Side-chain substitutions in a nanobody directed at a putative pterin-4-alpha-carbinolamine dehydratase

The target was a bacterial protein annotated as a putative pterin-4-alpha-carbinolamine dehydratase, with the sequence: MAVLSEKEIKEKLKHLEGWQLKGNEIYKTYKHKTFKDAIAFVNTVSDLAEEANHHPDFLIQYNKVTLTLSTHSQGGVTDNDITLAKKIDKAK

The binder was a nanobody (VHH) of 123 residues, which began as: EVQLVESGGGLVQPGGSLRLSCAASGFTSFYYTVIGWVRRAPGKGEELVAYIYVHSGETWYADSVKGRFTISADISKNTAYLQMNSLRVEDTAVYYCAQSALATRDVDRYVYWGQGTLVTVSS

In silico complex, binder last:
């Protein structure tokens, strides 16, 4: 799995809503109506991450969940990150 | 691994009853999830017939089944149920159990799906 260039990442992110590139990571913040809704989302993302054997960083601030994706073993964003981001968007 | 396994389908006469089960396993949390039942009749698209947000007990029913179908969940068994009463020929379909993080009527938001169980209502 190859690390994507900034140009490649930006092109692939055009097909995703609200995911942003920062350094060697992509991230998105999801806002929910309630804390319990945010936890339900986190649990579904956890299931997707386990299935993919690829895990985001989670930042939970009450009803906001920020997910950050990178392929740490490769030092950047790969197609694994893009693929998981697409699956996560379906779960919202 | 996350799985949803449906059971309880079969052949029943109009006016009869069936109870479908959806056994969930491998989820991080069954408690904080939504389970829906979606049916696909021959030559037709998908129709969400009911959902339950397991934690709150919040339910929703499509007008086509309201008053006849009841969705429920047993947290201790990680299982959701669809009790189908007063069955009609038009209820004939493959019934799928599906999971979402969101209490939603939008079938496209359901992430994990079972294999389906066939319900045939025929005299």
């Amino acid at each position: 799995m190859a690390v994507l260039s900034e140009k490649e990442i930006k092109e692939k992110l055009k097909h995703l809503e609200g995911w942003q590139l920062k350094g060697n990571e992509i991230y998105k913040t999801y806002k929910h109506k309630t804390f319990k809704d945010a936890i339900a989302f986190v649990n579904t993302v956890s299931d997707l991450a386990e299935e993919a054997n690829h895990h985001p960083d989670f930042l939970i601030q009450y009803n906001k969940v920020t997910l950050t994706l990178s392929t740490h073993s490769q030092g950047g964003v790969t197609d694994n990150d893009i693929t998981l981001a697409k699956k996560i968007d379906k779960a919202k | 691994e996350v799985q949803l396994v449906e059971s309880g389908g079969g052949l029943v006469q109009p006016g009869g009853s069936l109870r479908l089960s959806c056994a969930a396993s491998g989820f991080t949390s069954f408690y904080y999830t939504v389970i829906g039942w979606v049916r696909r009749a021959p030559g037709k698209g998908e129709e969400l017939v009911a959902y339950i947000y397991v934690h709150s007990g919040e339910t929703w029913y499509a007008d086509s089944v309201k008053g006849r179908f009841t969705i429920s969940a047993d947290i201790s068994k990680n299982t959701a149920y669809l009790q189908m009463n007063s069955l009609r020929v038009e209820d004939t379909a493959v019934y799928y159990c599906a999971q979402s993080a969101l209490a939603t009527r939008d079938v496209d938001r359901y992430v994990y799906w079972g294999q389906g169980t066939l319900v045939t209502v025929s005299s």

The site on the target was mostly helical, comprising residues between K36 and E51 and from D89 to A91, together with the loop residues H32 and K92. Numbering runs sequentially along each chain and follows no antibody scheme. All structures and outcomes described here were computed, and none was measured experimentally. Each variant was made from the current lead, the best design up to that point, and compared with it.

The first variant changed S to D at position 29, in the binder's CDR1. The starting design had no reliably modelled pose, so the serine had no assignable contacts. The variant's predicted grip on the target was looser than before. Its pose was also uncertain, leaving no structural explanation, and the starting design remained the current lead.

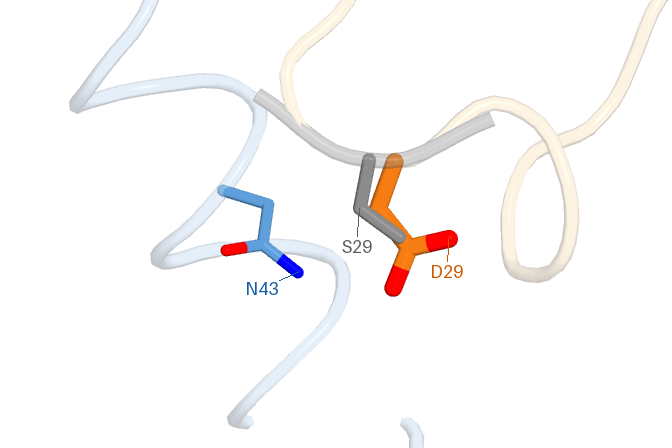
S to D at binder position 29, with the old side chain in gray, the new one in orange and target N43 in blue. Throughout, dashed lines are the polar contacts of just the one model drawn; some don't hold up in repeat predictions, and the text doesn't count them.

In CDR2, Y was changed to R at position 53, where the tyrosine likewise had no known partners. Computed affinity after this substitution stood far above that of the current lead. The binder now had a defined pose, in which R53 formed a salt bridge with target D37. Pairing a positive side chain with this carboxylate probably helped to fix the nanobody on the helix. The substitution was carried forward.

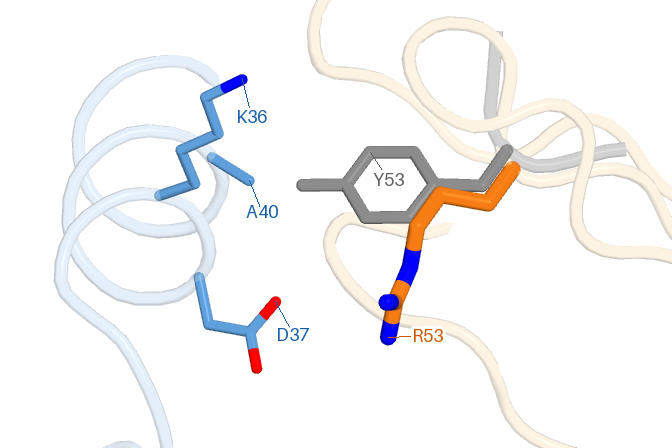
Y to R at binder position 53, with target K36, D37 and A40.

Two CDR3 substitutions came together, D to E at position 108 and V to G at position 111. D108 had only grazed target K90, while V111 had rested against target A91. Once both were introduced, the modelled interaction weakened greatly, and no dependable pose remained. Glycine removes a hydrophobic side chain and loosens the backbone, which may have mattered, but its effect could not be separated from that of the glutamate.

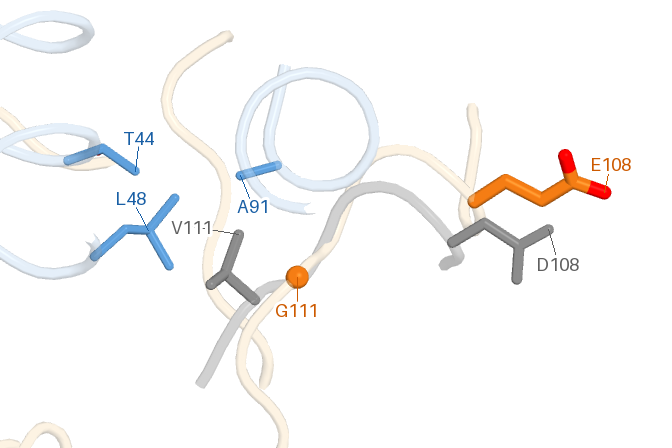
D to E at binder position 108 and V to G at position 111, with target T44, L48 and A91.

A CDR1 variant combined S to Y at position 29 with Y to R at position 32. S29 had lain against target N43, and Y32 against target K36, I39 and A40. Its affinity was estimated to be far lower than that of the current lead, and the binder could not be placed with confidence. Added bulk beside target N43 or a positive charge near target K36 could each have contributed.

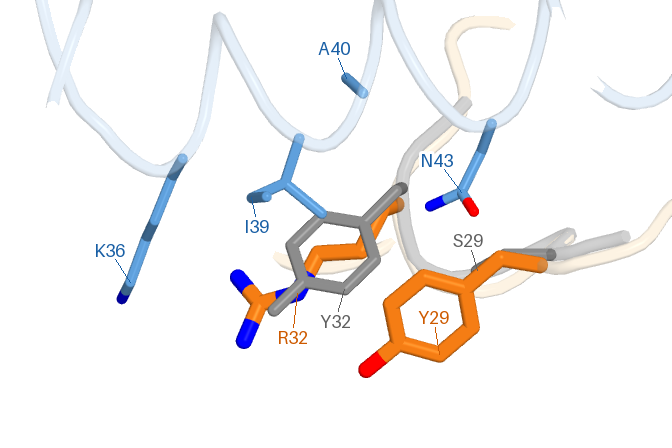
S to Y at binder position 29 and Y to R at position 32, with target K36, I39, A40 and N43.

Changing Y to H at position 32 altered only the ring that had covered target K36, I39 and A40. The variant was predicted to hold the target more loosely than before. The histidine made just glancing contact with target A40 and N43, and binder S29 lost its packing against N43. The smaller, more polar ring seemed unable to cover this largely nonpolar patch.

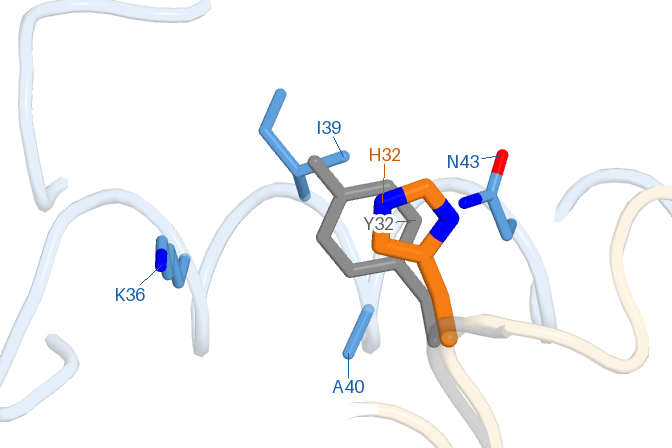
Y to H at binder position 32, with target K36, I39, A40 and N43.

Next, S to T at position 29 was paired with D to E at position 108. The serine had sat against target N43, and the aspartate had brushed target K90. Predicted affinity after these substitutions stood far below that of the current lead, and the pose became uncertain. Each adds only one carbon, so even conservative changes could be costly, although no contacts were available to show which was responsible.

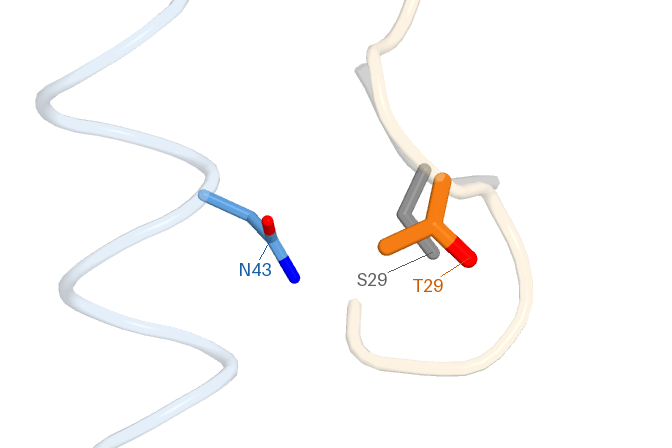
S to T at binder position 29, with target N43.

Another variant joined Y to F at position 32 with R to G at position 109, in CDR3. Y32 had covered target K36, I39 and A40, and R109 had donated a hydrogen bond to the backbone of target D89. With the pair in place, the computed interaction weakened. F32 kept the tyrosine's partners, whereas G109 lost the hydrogen bond and only skimmed target K90. Binder L102 also moved from target D37 to K92. These shifts pointed toward the loss of the arginine, though a role for the tyrosine hydroxyl was not excluded.

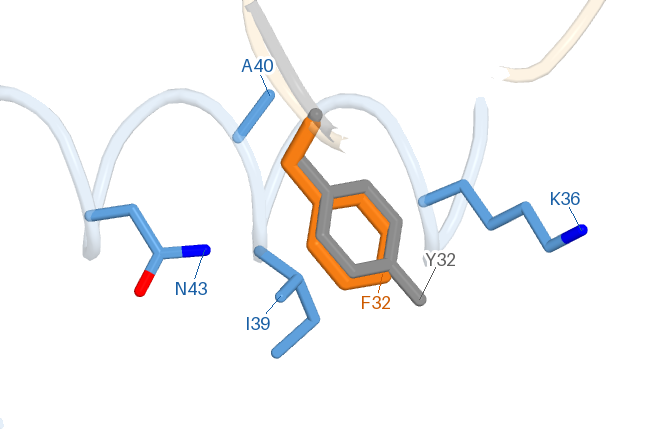
Y to F at binder position 32, with target K36, I39, A40 and N43.

The serine beside target N43 was then replaced on its own, by S to H at position 29. This variant's estimated affinity was much lower than that of the current lead, and it had no trustworthy pose. Every replacement tried here had been larger than serine, which suggested that there was little room at this position.

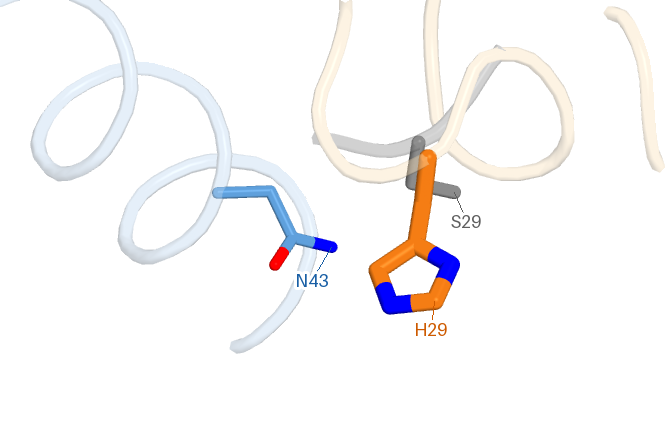
S to H at binder position 29, with target N43.

Within CDR3, Q to R at position 99 was combined with V to F at position 111. Q99 had formed a hydrogen bond with target T44, and V111 had touched target A91. The modelled grip was far looser than before, with no settled pose. Both new side chains were larger and might have crowded the interface, but the pair did not distinguish their effects.

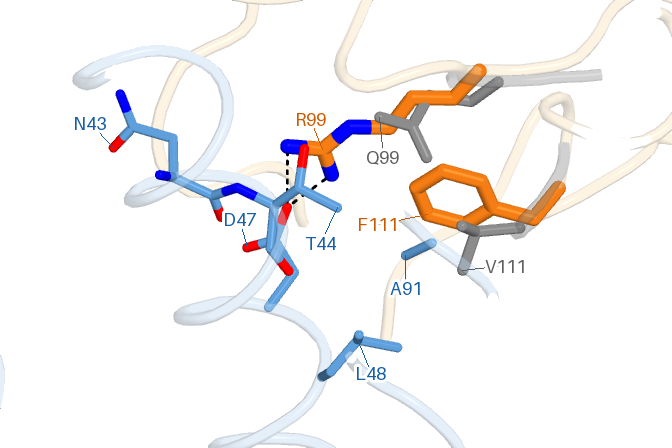
Q to R at binder position 99 and V to F at position 111, with target N43, T44, D47, L48 and A91.

The following variant carried T to R at position 28, in CDR1, and Q to M at position 99. T28 had packed against target N43 and hydrogen bonded to S46 and D47, reaching D47 through its backbone as well. Q99 had bonded to target T44. Affinity afterward was computed to lie far below that of the current lead, and no reliable pose was obtained. Loss of closely fitted hydrogen bonds at either position was a plausible cause.

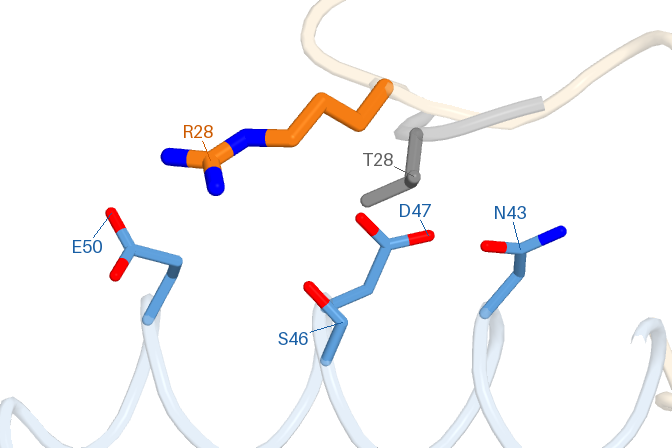
T to R at binder position 28, with target N43, S46, D47 and E50.

Q to R at position 99 was also made alone, replacing the hydrogen-bond partner of target T44. Once it was introduced, the predicted interaction weakened sharply and the binder's placement became unclear. Arginine was therefore damaging without any change at position 111. Glutamine, being neutral and polar, probably suited the target's threonine hydroxyl better than a long, charged side chain did.

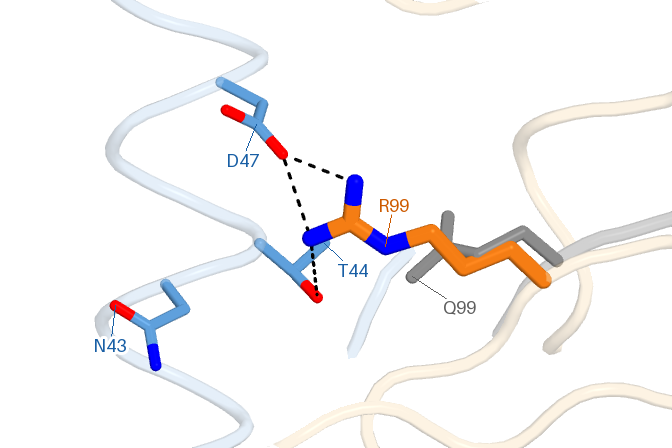
Q to R at binder position 99, with target N43, T44 and D47.

In CDR2, H was changed to W at position 55, where the histidine had leaned on target K36. The variant's affinity was estimated to be higher than that of the current lead. W55 spread across target K36, D37 and A40, and the broader coverage by its indole ring was a likely source of the gain. Elsewhere, binder Y112 gained a hydrogen bond to the backbone of target L48, while binder L102 lost its packing on D37. This variant became the current lead.

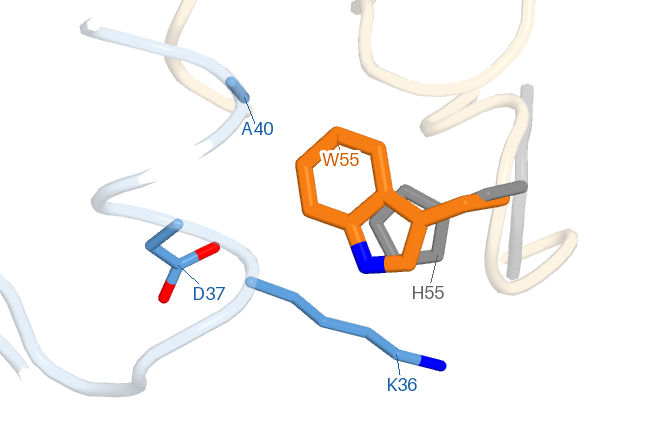
H to W at binder position 55, with target K36, D37 and A40.

Y to L at position 32 was then combined with S to R at position 100, in CDR3. Y32 had covered target K36, I39 and A40, while S100 had scarcely reached target T44. The predicted hold on the target was looser than before. L32 kept the tyrosine's partners, and R100 hydrogen bonded to the backbone of target A91 and K92, as binder R109 now did to that of K90. However, binder W55 lost its packing on target K36 and D37, and binder A101 shifted from target T44 to A40. The new bonds apparently failed to offset the disturbed packing, for which neither substitution could be singled out.

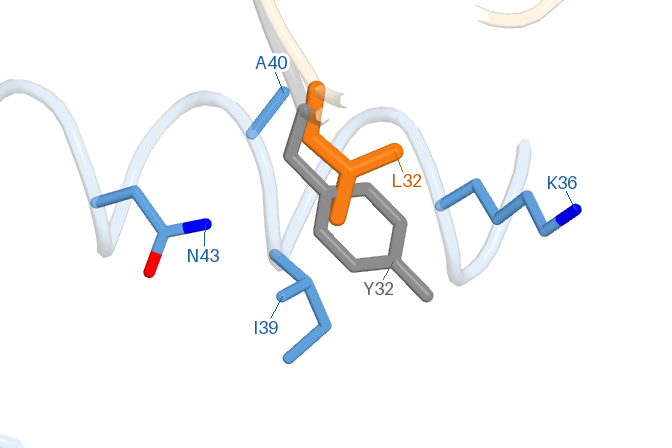
Y to L at binder position 32, with target K36, I39, A40 and N43.

The next substitution was R to F at position 53. In the current lead, which carried W55, this arginine made only marginal contact with target D37. Modelled affinity after the change stood far below that of the current lead, and the pose was no longer well defined. So light a contact did not explain so large a loss, but the poor showing of both tyrosine and phenylalanine suggested that a positive charge near D37 mattered.

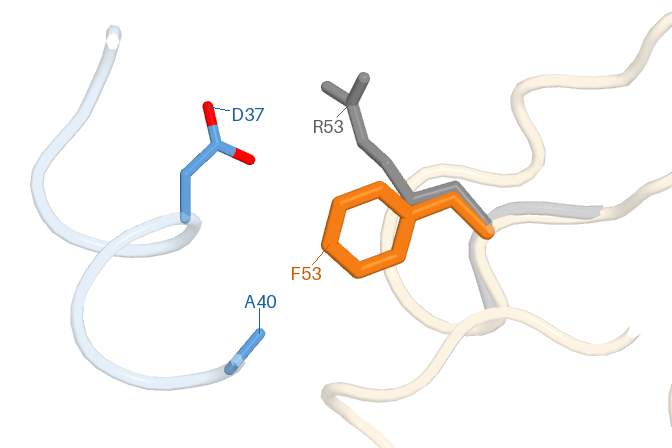
R to F at binder position 53, with the variant laid onto the earlier design's pose beside target D37 and A40.

S to K at position 29 was paired with Y to N at position 112, in CDR3. S29 had touched target N43. Y112 had lain against target D47 and L48, hydrogen bonding to their backbones and to E51. With both substitutions present, the computed interaction weakened greatly and no credible pose emerged. Crowding at position 29 and removal of the well-connected tyrosine were both possible causes.

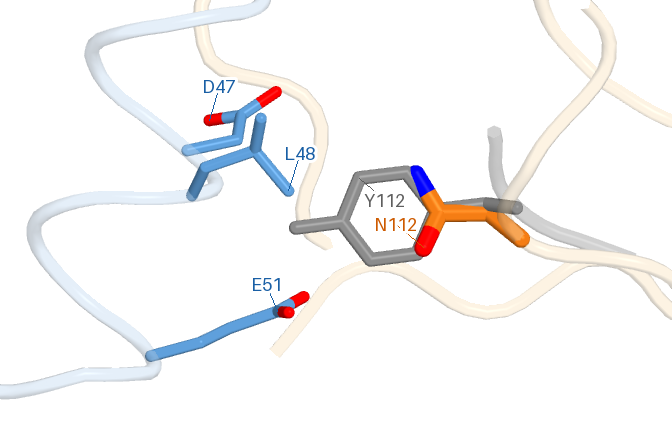
Y to N at binder position 112, with target D47, L48 and E51.

Another pair comprised W to Y at position 55 and S to A at position 100. W55 had covered target K36, D37 and A40, and S100 had grazed target T44. Affinity was estimated to be higher than that of the current lead. Y55 stayed against target K36 and formed a hydrogen bond with D37, binder L102 regained its packing on D37, and A100 still only grazed T44. A ring bearing a hydroxyl may have suited this charged patch, although the alanine could also have contributed. Both substitutions were carried forward.

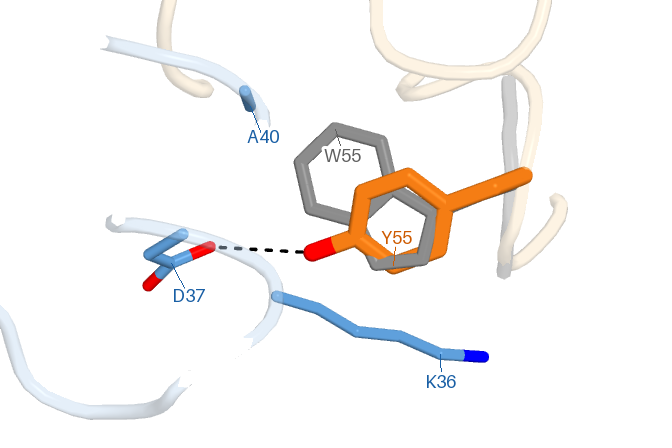
W to Y at binder position 55, with target K36, D37 and A40.

Y to N at position 112 was then made alone. In the current lead, the tyrosine lay against target D47 and L48 and hydrogen bonded to E51 and the D47 backbone. The variant's predicted grip was far looser than before. N112 made no stable contact with the target, although binder V111 gained packing against target K90. Asparagine was probably too short to replace either the ring or its hydroxyl.

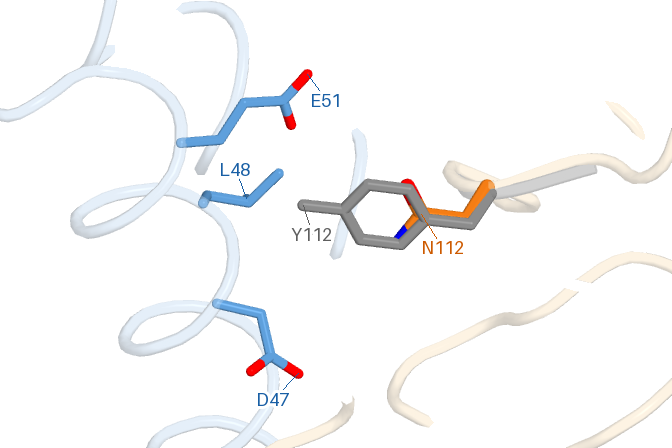
Y to N at binder position 112, with target D47, L48 and E51.

The best design overall thus carried Y to R at position 53, H to Y at position 55 and S to A at position 100. It had a confidently modelled interface and was predicted to bind far better than the starting design. Its sequence was: EVQLVESGGGLVQPGGSLRLSCAASGFTSFYYTVIGWVRRAPGKGEELVAYIRVYSGETWYADSVKGRFTISADISKNTAYLQMNSLRVEDTAVYYCAQAALATRDVDRYVYWGQGTLVTVSS

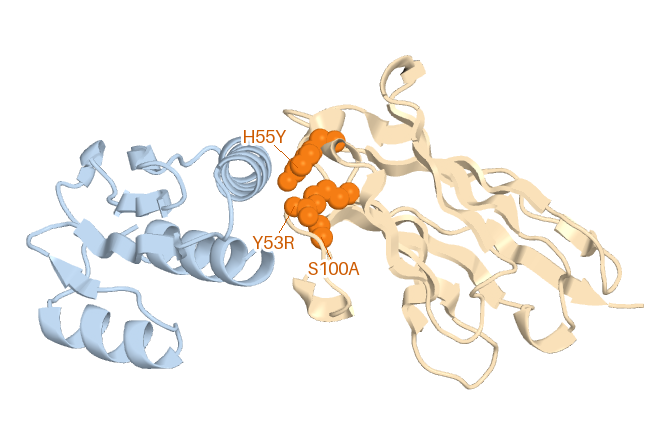
The final complex, with the target in pale blue, the binder in pale orange and the side chains that differ from the start as orange spheres.

Taken together, the predictions favored a binder that met target D37 with a positive side chain at position 53 and, at position 55, an aromatic ring able to rest on target K36 and donate a hydrogen bond. Along the same helix, they favored tyrosine at binder position 32 over target I39 and A40, a small serine at 29 beside N43, glutamine at 99 facing T44, and tyrosine at 112 spanning D47, L48 and E51. Binder T28, bonded to target S46 and D47, R109, bonded to the D89 backbone, and V111, against L48 and A91, also carried the interface, and position 100 was best kept small, though these were varied only in pairs. The predictions disfavored larger residues at 29, histidine at 32, uncharged rings at 53, arginine at 99 and a short side chain at 112.